# Mutations in a nanobody against a Dysgonomonas surface antigen

The target was the opacity protein-like surface antigen from Dysgonomonas.

Target sequence: MKKGFLFIILISAITSNAFTQENKNSLQANVLYGSKIETVGFGLTFNLTGQKHEFSPSANFFLPKSGFKVTEINLDYHRLYGIKDRIKIFPIIGLALSNWNGDYVEDKTTKFGLNLGLGGRYNIDDRFHAGFQYKYSVMSNSGSQSAPMLTIGYKL

Starting nanobody (VHH), numbered sequentially: QVQLVESGGGLVQAGGSLKVSCAASGRSISNDPVAWFRQAPGKEREFVSGILVDDLTMYADSVKGRFTISRDNTKNTVSLQMDSLKPEDTAVYYCAAADGLPPEVDIPKDWDYWGQGTQVTVSS

All structures and changes in binding reported here were predicted, and none was measured.

## V105A

Against the starting design, V105A in CDR3 was at a large disadvantage in predicted binding. The binder's Val105 had rested against target Ser66 and Tyr104, which alanine scarcely reached. Binder Met58, Lys64 and Leu101 each lost a contact too, suggesting that valine's bulk helped seat the surrounding interface.

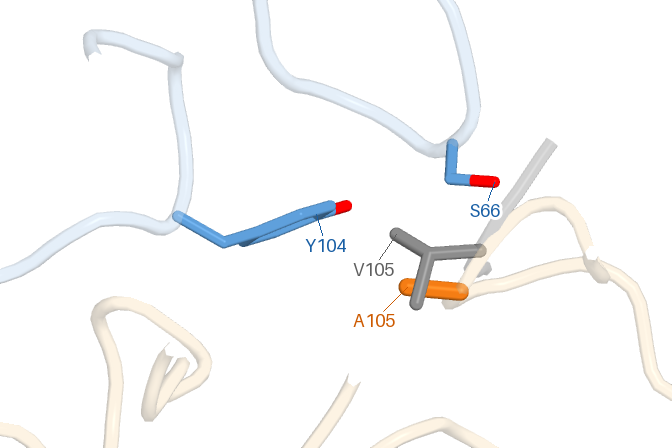
V105A, with the old side chain in gray, the new one in orange and target Ser66 and Tyr104 in blue. These views use one predicted model apiece and draw its polar contacts as dashes; the description keeps to bonds found in a majority of the models.

## V53Q

The modelled grip on the target loosened with V53Q in CDR2. Valine had lain against target Lys36, Phe68 and Trp100, whereas glutamine made a hydrogen bond to target Glu38. The salt bridge from binder Asp54 to target Lys111 also disappeared. One polar bond was probably poor compensation for nonpolar contact with two aromatic rings.

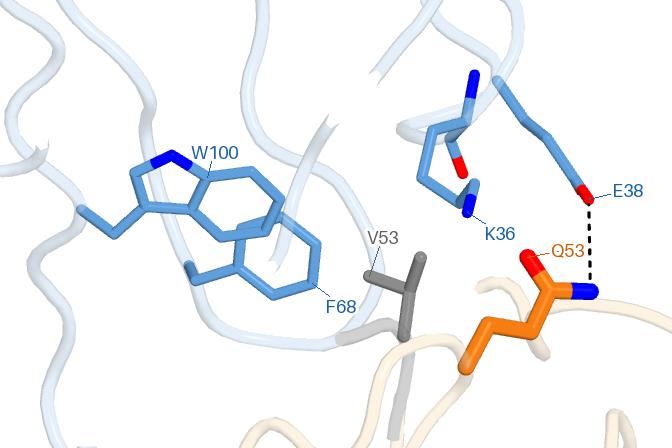
V53Q with target Lys36, Glu38, Phe68 and Trp100.

## P102S

P102S in CDR3 appeared to leave predicted affinity much lower. Proline had held target Ser66 through packing and backbone hydrogen bonds. Serine kept part of that bonding and touched target Lys65, while neighboring binder Leu101 lost its contact with target Ile37 and its bond to Glu38. The proline ring may have fixed the loop in a suitable shape.

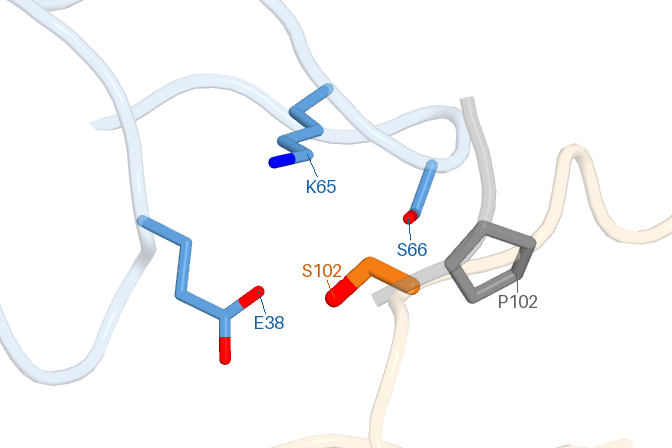
P102S with target Glu38, Lys65 and Ser66.

## D54N

The design carrying D54N in CDR2 was predicted to bind less strongly than the parent, still the starting sequence. Aspartate had formed salt bridges with target Lys36 and Lys111. Asparagine, similar in size but neutral, lay against target Trp100, Lys111, Ser142 and Gly143 without either bridge, which pointed to a role for the negative charge.

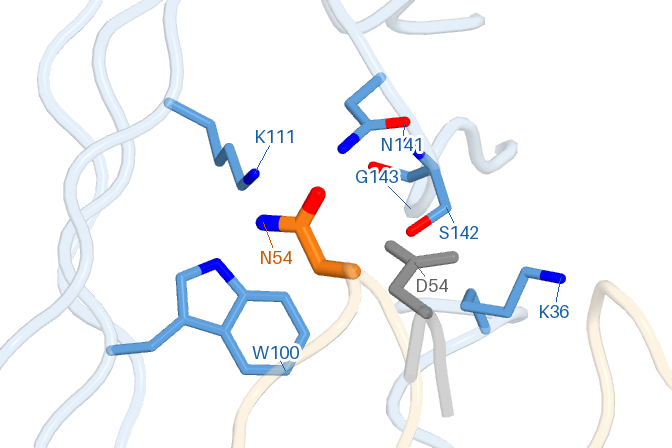
D54N with target Lys36, Trp100, Lys111, Ser142 and Gly143.

## L56M

Between L56M and the parent, the advantage in predicted binding went to the mutant. In CDR2, methionine kept leucine's contacts with target Phe68 and Trp100 but not with target Val105. Adjacent binder Thr57 gained hydrogen bonds to target Glu106, including one between backbones. The unbranched side chain may have let this segment settle against the target loop. This design became the parent.

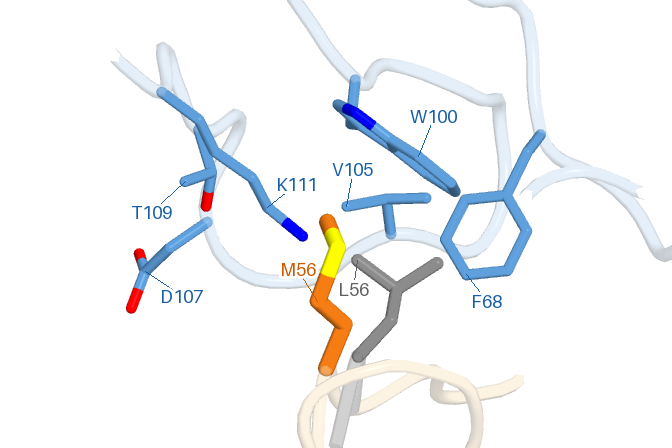
L56M with target Phe68, Trp100 and Val105.

## D54Y

With D54Y, the computed hold on the target weakened relative to the new parent. Tyrosine spread across target Lys36, Trp100, Lys111, Ser142 and Gly143 but could not reproduce aspartate's salt bridge to Lys36. Binder Thr57 also lost its backbone bond to target Glu106. Broader contact apparently did not make up for the charge.

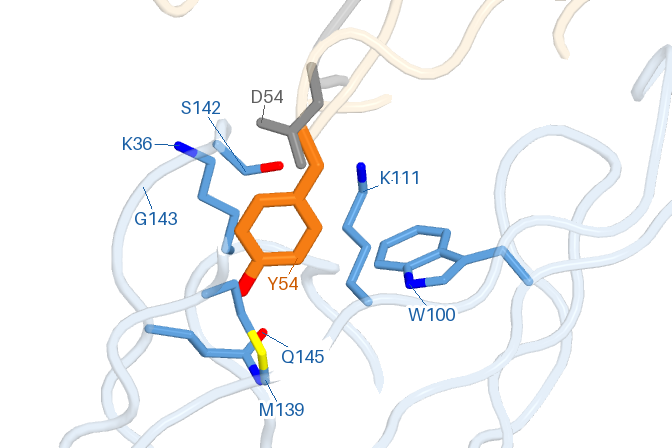
D54Y with target Lys36, Trp100, Lys111, Ser142 and Gly143.

## L52A

L52A in CDR2 seemed to lower the expected affinity. Leucine had leaned on target Phe68, and alanine only grazed the ring. No other contact changed, so the likeliest cause was the loss of hydrophobic cover over that phenylalanine.

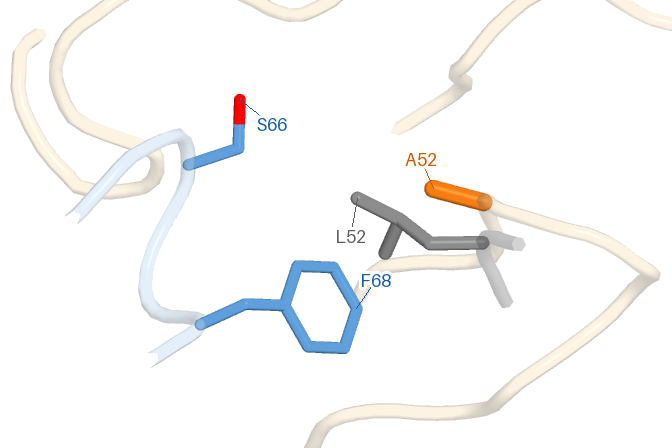
L52A with target Ser66 and Phe68.

## D54N in the L56M background

Tried again with Met56 present, D54N was predicted to bind far less strongly than the parent. Aspartate had paired with target Lys36 and touched Ser142, but the mutant could not be placed reliably on the target. Its contacts therefore offered no explanation, although the direction agreed with the earlier losses of this charge.

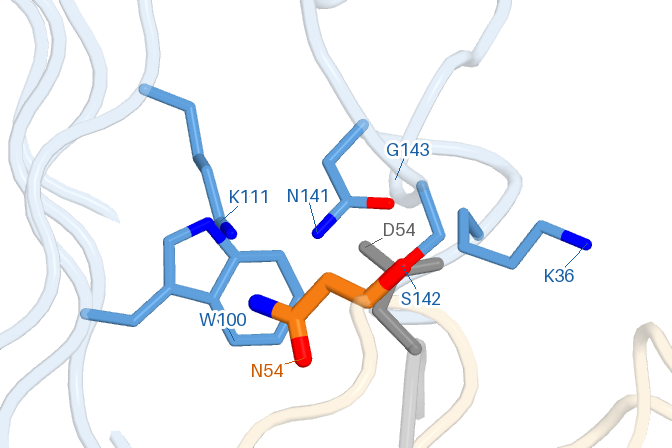
D54N in the L56M background, with target Lys36, Lys111 and Ser142.

## M58Y

For M58Y in CDR2, predicted binding heavily favored the parent. Methionine had fitted among target Gly67, Phe68, Tyr104 and Val105. No dependable bound arrangement emerged for the mutant, so it remained an inference that a broad, rigid ring was too large for this space.

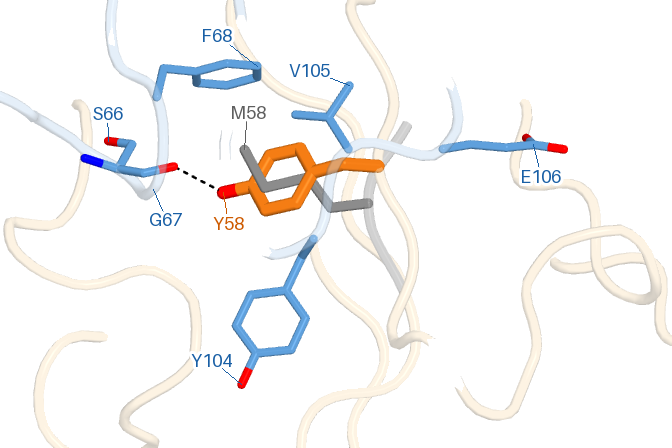
M58Y with target Gly67, Phe68, Tyr104 and Val105.

## D54G

The predicted grip slackened greatly with D54G. Glycine gave up both the salt bridge and the packing with target Lys36, and only brushed Lys111, Ser142 and Gly143. New contacts from binder Met56 to target Val105 and from binder Leu101 to target Phe68 did not compensate. Added backbone flexibility may have compounded the loss of charge.

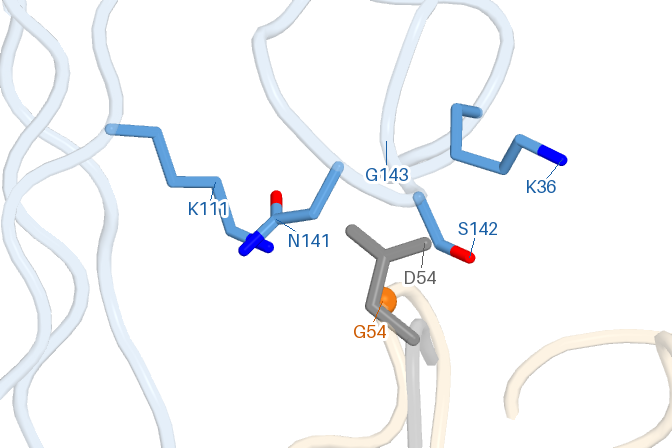
D54G with target Lys36, Lys111, Ser142 and Gly143.

## Y59R

Y59R in CDR2 appeared to leave computed affinity about where it was. Like tyrosine, arginine made a backbone-to-backbone hydrogen bond with target Tyr104 and lay against Glu106. It added a bond to the Tyr104 backbone without evident benefit. The position probably contributed chiefly through its main chain, and the mutation was not carried forward.

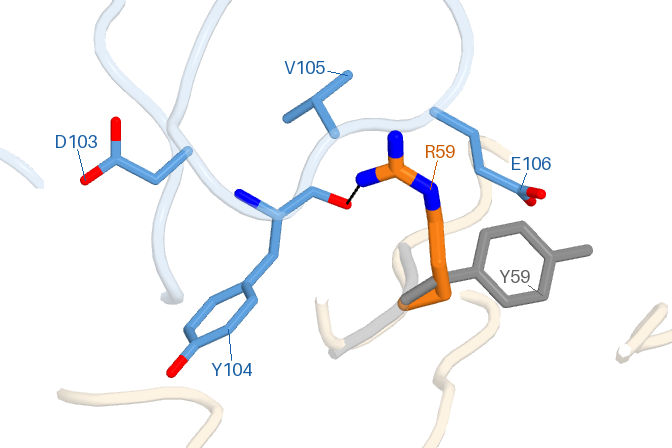
Y59R with target Tyr104 and Glu106.

## M58L

The M58L design was computed to bind much more weakly than the parent. Leucine retained target Phe68, Tyr104 and Val105 but missed Gly67. Binder Val53 came away from target Phe68 and Trp100, and binder Thr57 lost its backbone bond to target Glu106. Together with M58Y, this suggested that the site needed methionine's slender, flexible shape as well as its hydrophobicity.

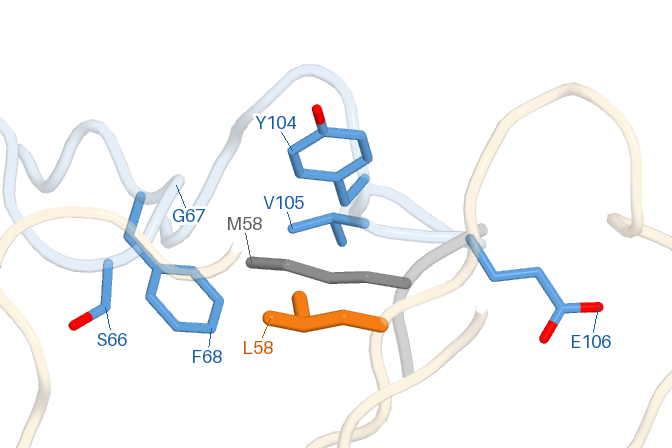
M58L with target Gly67, Phe68, Tyr104 and Val105.

## P102D

Compared with P102D, the parent held a large advantage in modelled binding. Proline had been anchored to target Ser66, whereas the mutant yielded no trustworthy complex from which to read contacts. As with serine, loss of the ring was a plausible cause, perhaps aggravated by a negative charge near target Glu38.

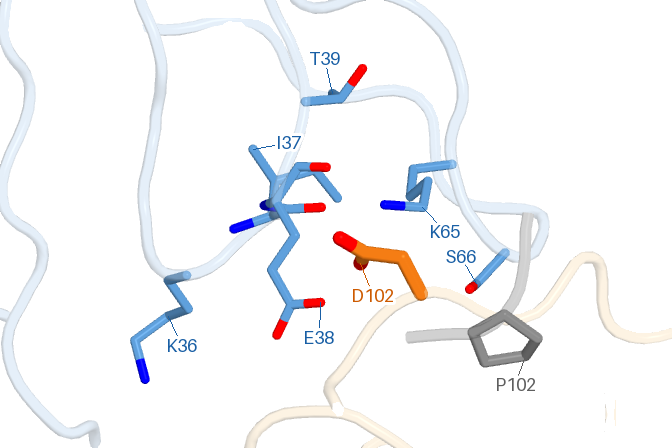
P102D laid onto the parent's pose, with target Glu38, Lys65 and Ser66.

## P102A

The modelled hold on the target loosened sharply with P102A. Alanine touched target Glu38 and kept a hydrogen bond to Ser66, but lost proline's packing and backbone pairing with that serine. Binder Pro103 and Glu104 gained bonds to Ser66, while Val53, Asp54 and Thr57 in CDR2 lost contacts. That even a small nonpolar replacement fared so poorly again implicated proline's backbone constraint.

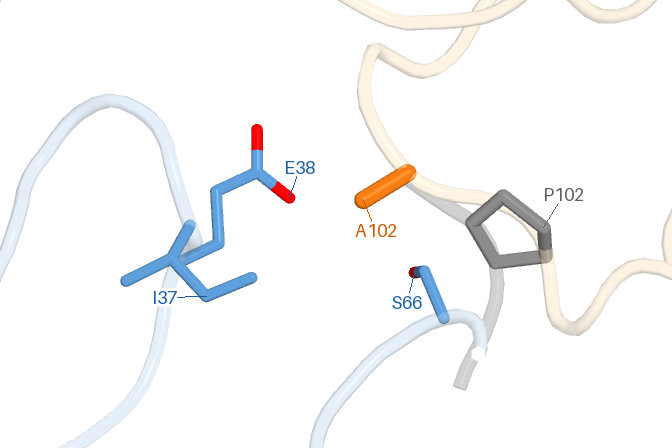
P102A with target Ile37, Glu38 and Ser66.

## D106V

D106V in CDR3 appeared to leave predicted affinity higher. Aspartate had both touched and hydrogen-bonded to target Tyr104, and valine kept only the packing. Binder Val53 lost contact with target Phe68, and binder Val105 with target Tyr104, so the contacts alone did not explain the gain. A nonpolar group may have been less costly to bury beside the ring than a carboxylate. This design, which retained L56M, became the parent.

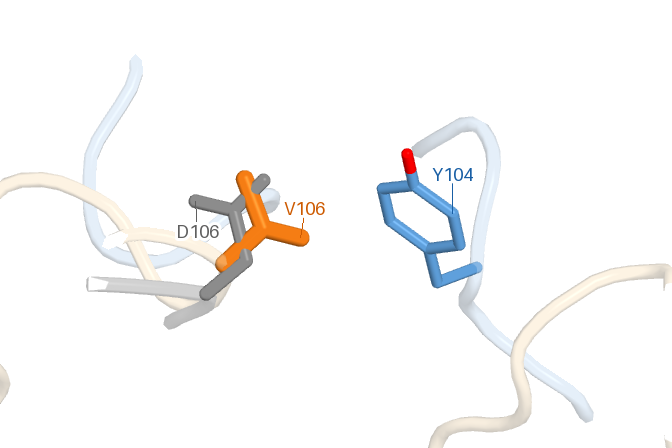
D106V with target Tyr104.

## L101P

The design with L101P in CDR3 was expected to bind far less strongly than the new parent. Leucine had contacted target Ile37, Glu38, Lys65 and Ser66, with a hydrogen bond from its backbone to Glu38. The mutant's placement was too uncertain to interpret. Proline lacks both leucine's reach and a backbone NH, and either could have mattered.

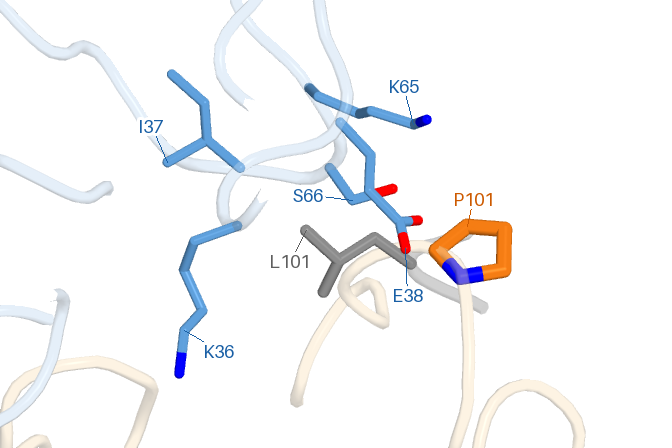
L101P with target Ile37, Glu38, Lys65 and Ser66.

## L101A

Set against the parent, L101A fell far behind in predicted binding. Alanine preserved the backbone bond and packing with target Glu38 but gave up Ile37, Lys65 and Ser66, and binder Pro102 no longer rested on Ser66. Because the hydrogen bond survived, the loss most likely reflected the missing leucine side chain.

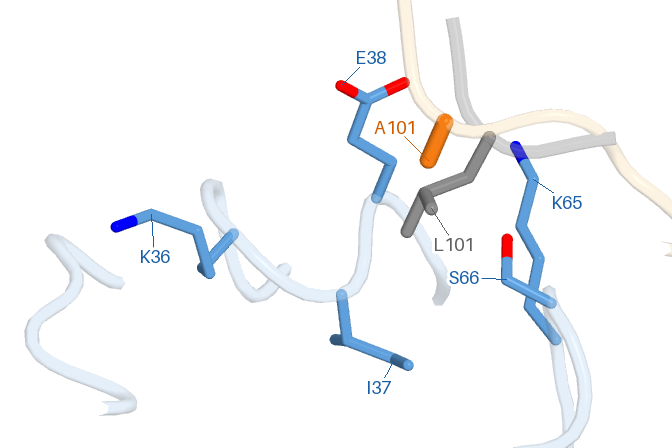
L101A with target Ile37, Glu38, Lys65 and Ser66.

## V105S

The computed grip became much looser with V105S. In the parent, binder Val105 sat against target Ser66; with serine, no reliable binding geometry was found. Alongside V105A, this suggested a need for valine's nonpolar bulk, possibly to support CDR3 as well as to touch the target.

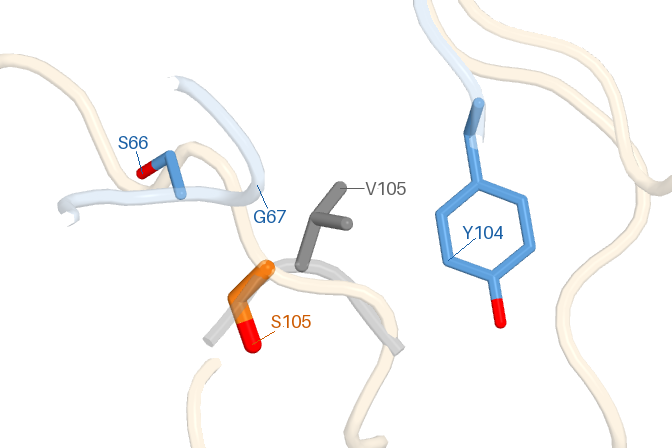
V105S laid onto the parent's pose, with target Ser66, Gly67 and Tyr104.

## Final design: L56M and D106V

The best design carried L56M and D106V. Its predicted binding was far better than that of the starting nanobody, and its interface was modelled with confidence.

Final sequence: QVQLVESGGGLVQAGGSLKVSCAASGRSISNDPVAWFRQAPGKEREFVSGILVDDMTMYADSVKGRFTISRDNTKNTVSLQMDSLKPEDTAVYYCAAADGLPPEVVIPKDWDYWGQGTQVTVSS

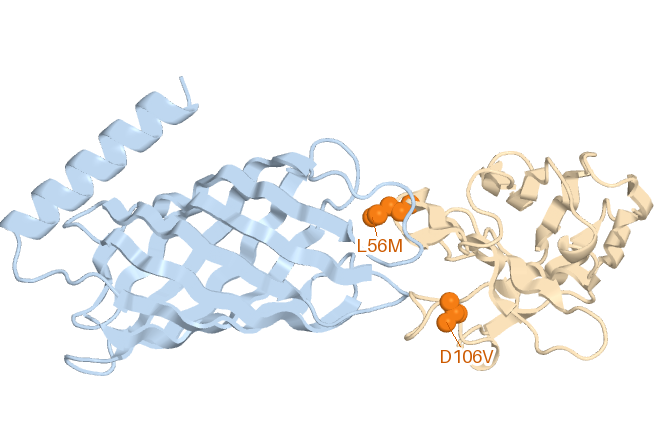
The final complex, with the target in pale blue, the binder in pale orange and the L56M and D106V side chains as orange spheres.

## What the predictions favored

In CDR2, the predictions favored nonpolar side chains over the target's aromatic residues: Leu52 on Phe68, Val53 on Trp100, Met56 on both, and Met58 on Phe68 and Tyr104. They also favored a negative charge at binder position 54, opposite target Lys36. Binder Thr57 and Tyr59 paired with the backbone of target Glu106 and Tyr104, respectively, and position 59 tolerated arginine.

In CDR3, they favored the long nonpolar side chain of Leu101 across target Ile37, Glu38, Lys65 and Ser66, and the rigid Pro102 against Ser66. Valine was preferred at binder positions 105 and 106, facing target Ser66 and Tyr104.

The binder changes to avoid, by these predictions, were shortening Leu52, Leu101 or Val105, making Val53 polar, neutralizing Asp54, putting a branched or aromatic residue at position 58, and replacing Pro102. Extra hydrogen bonds or wider contact did not improve predicted binding when they came at the cost of these features.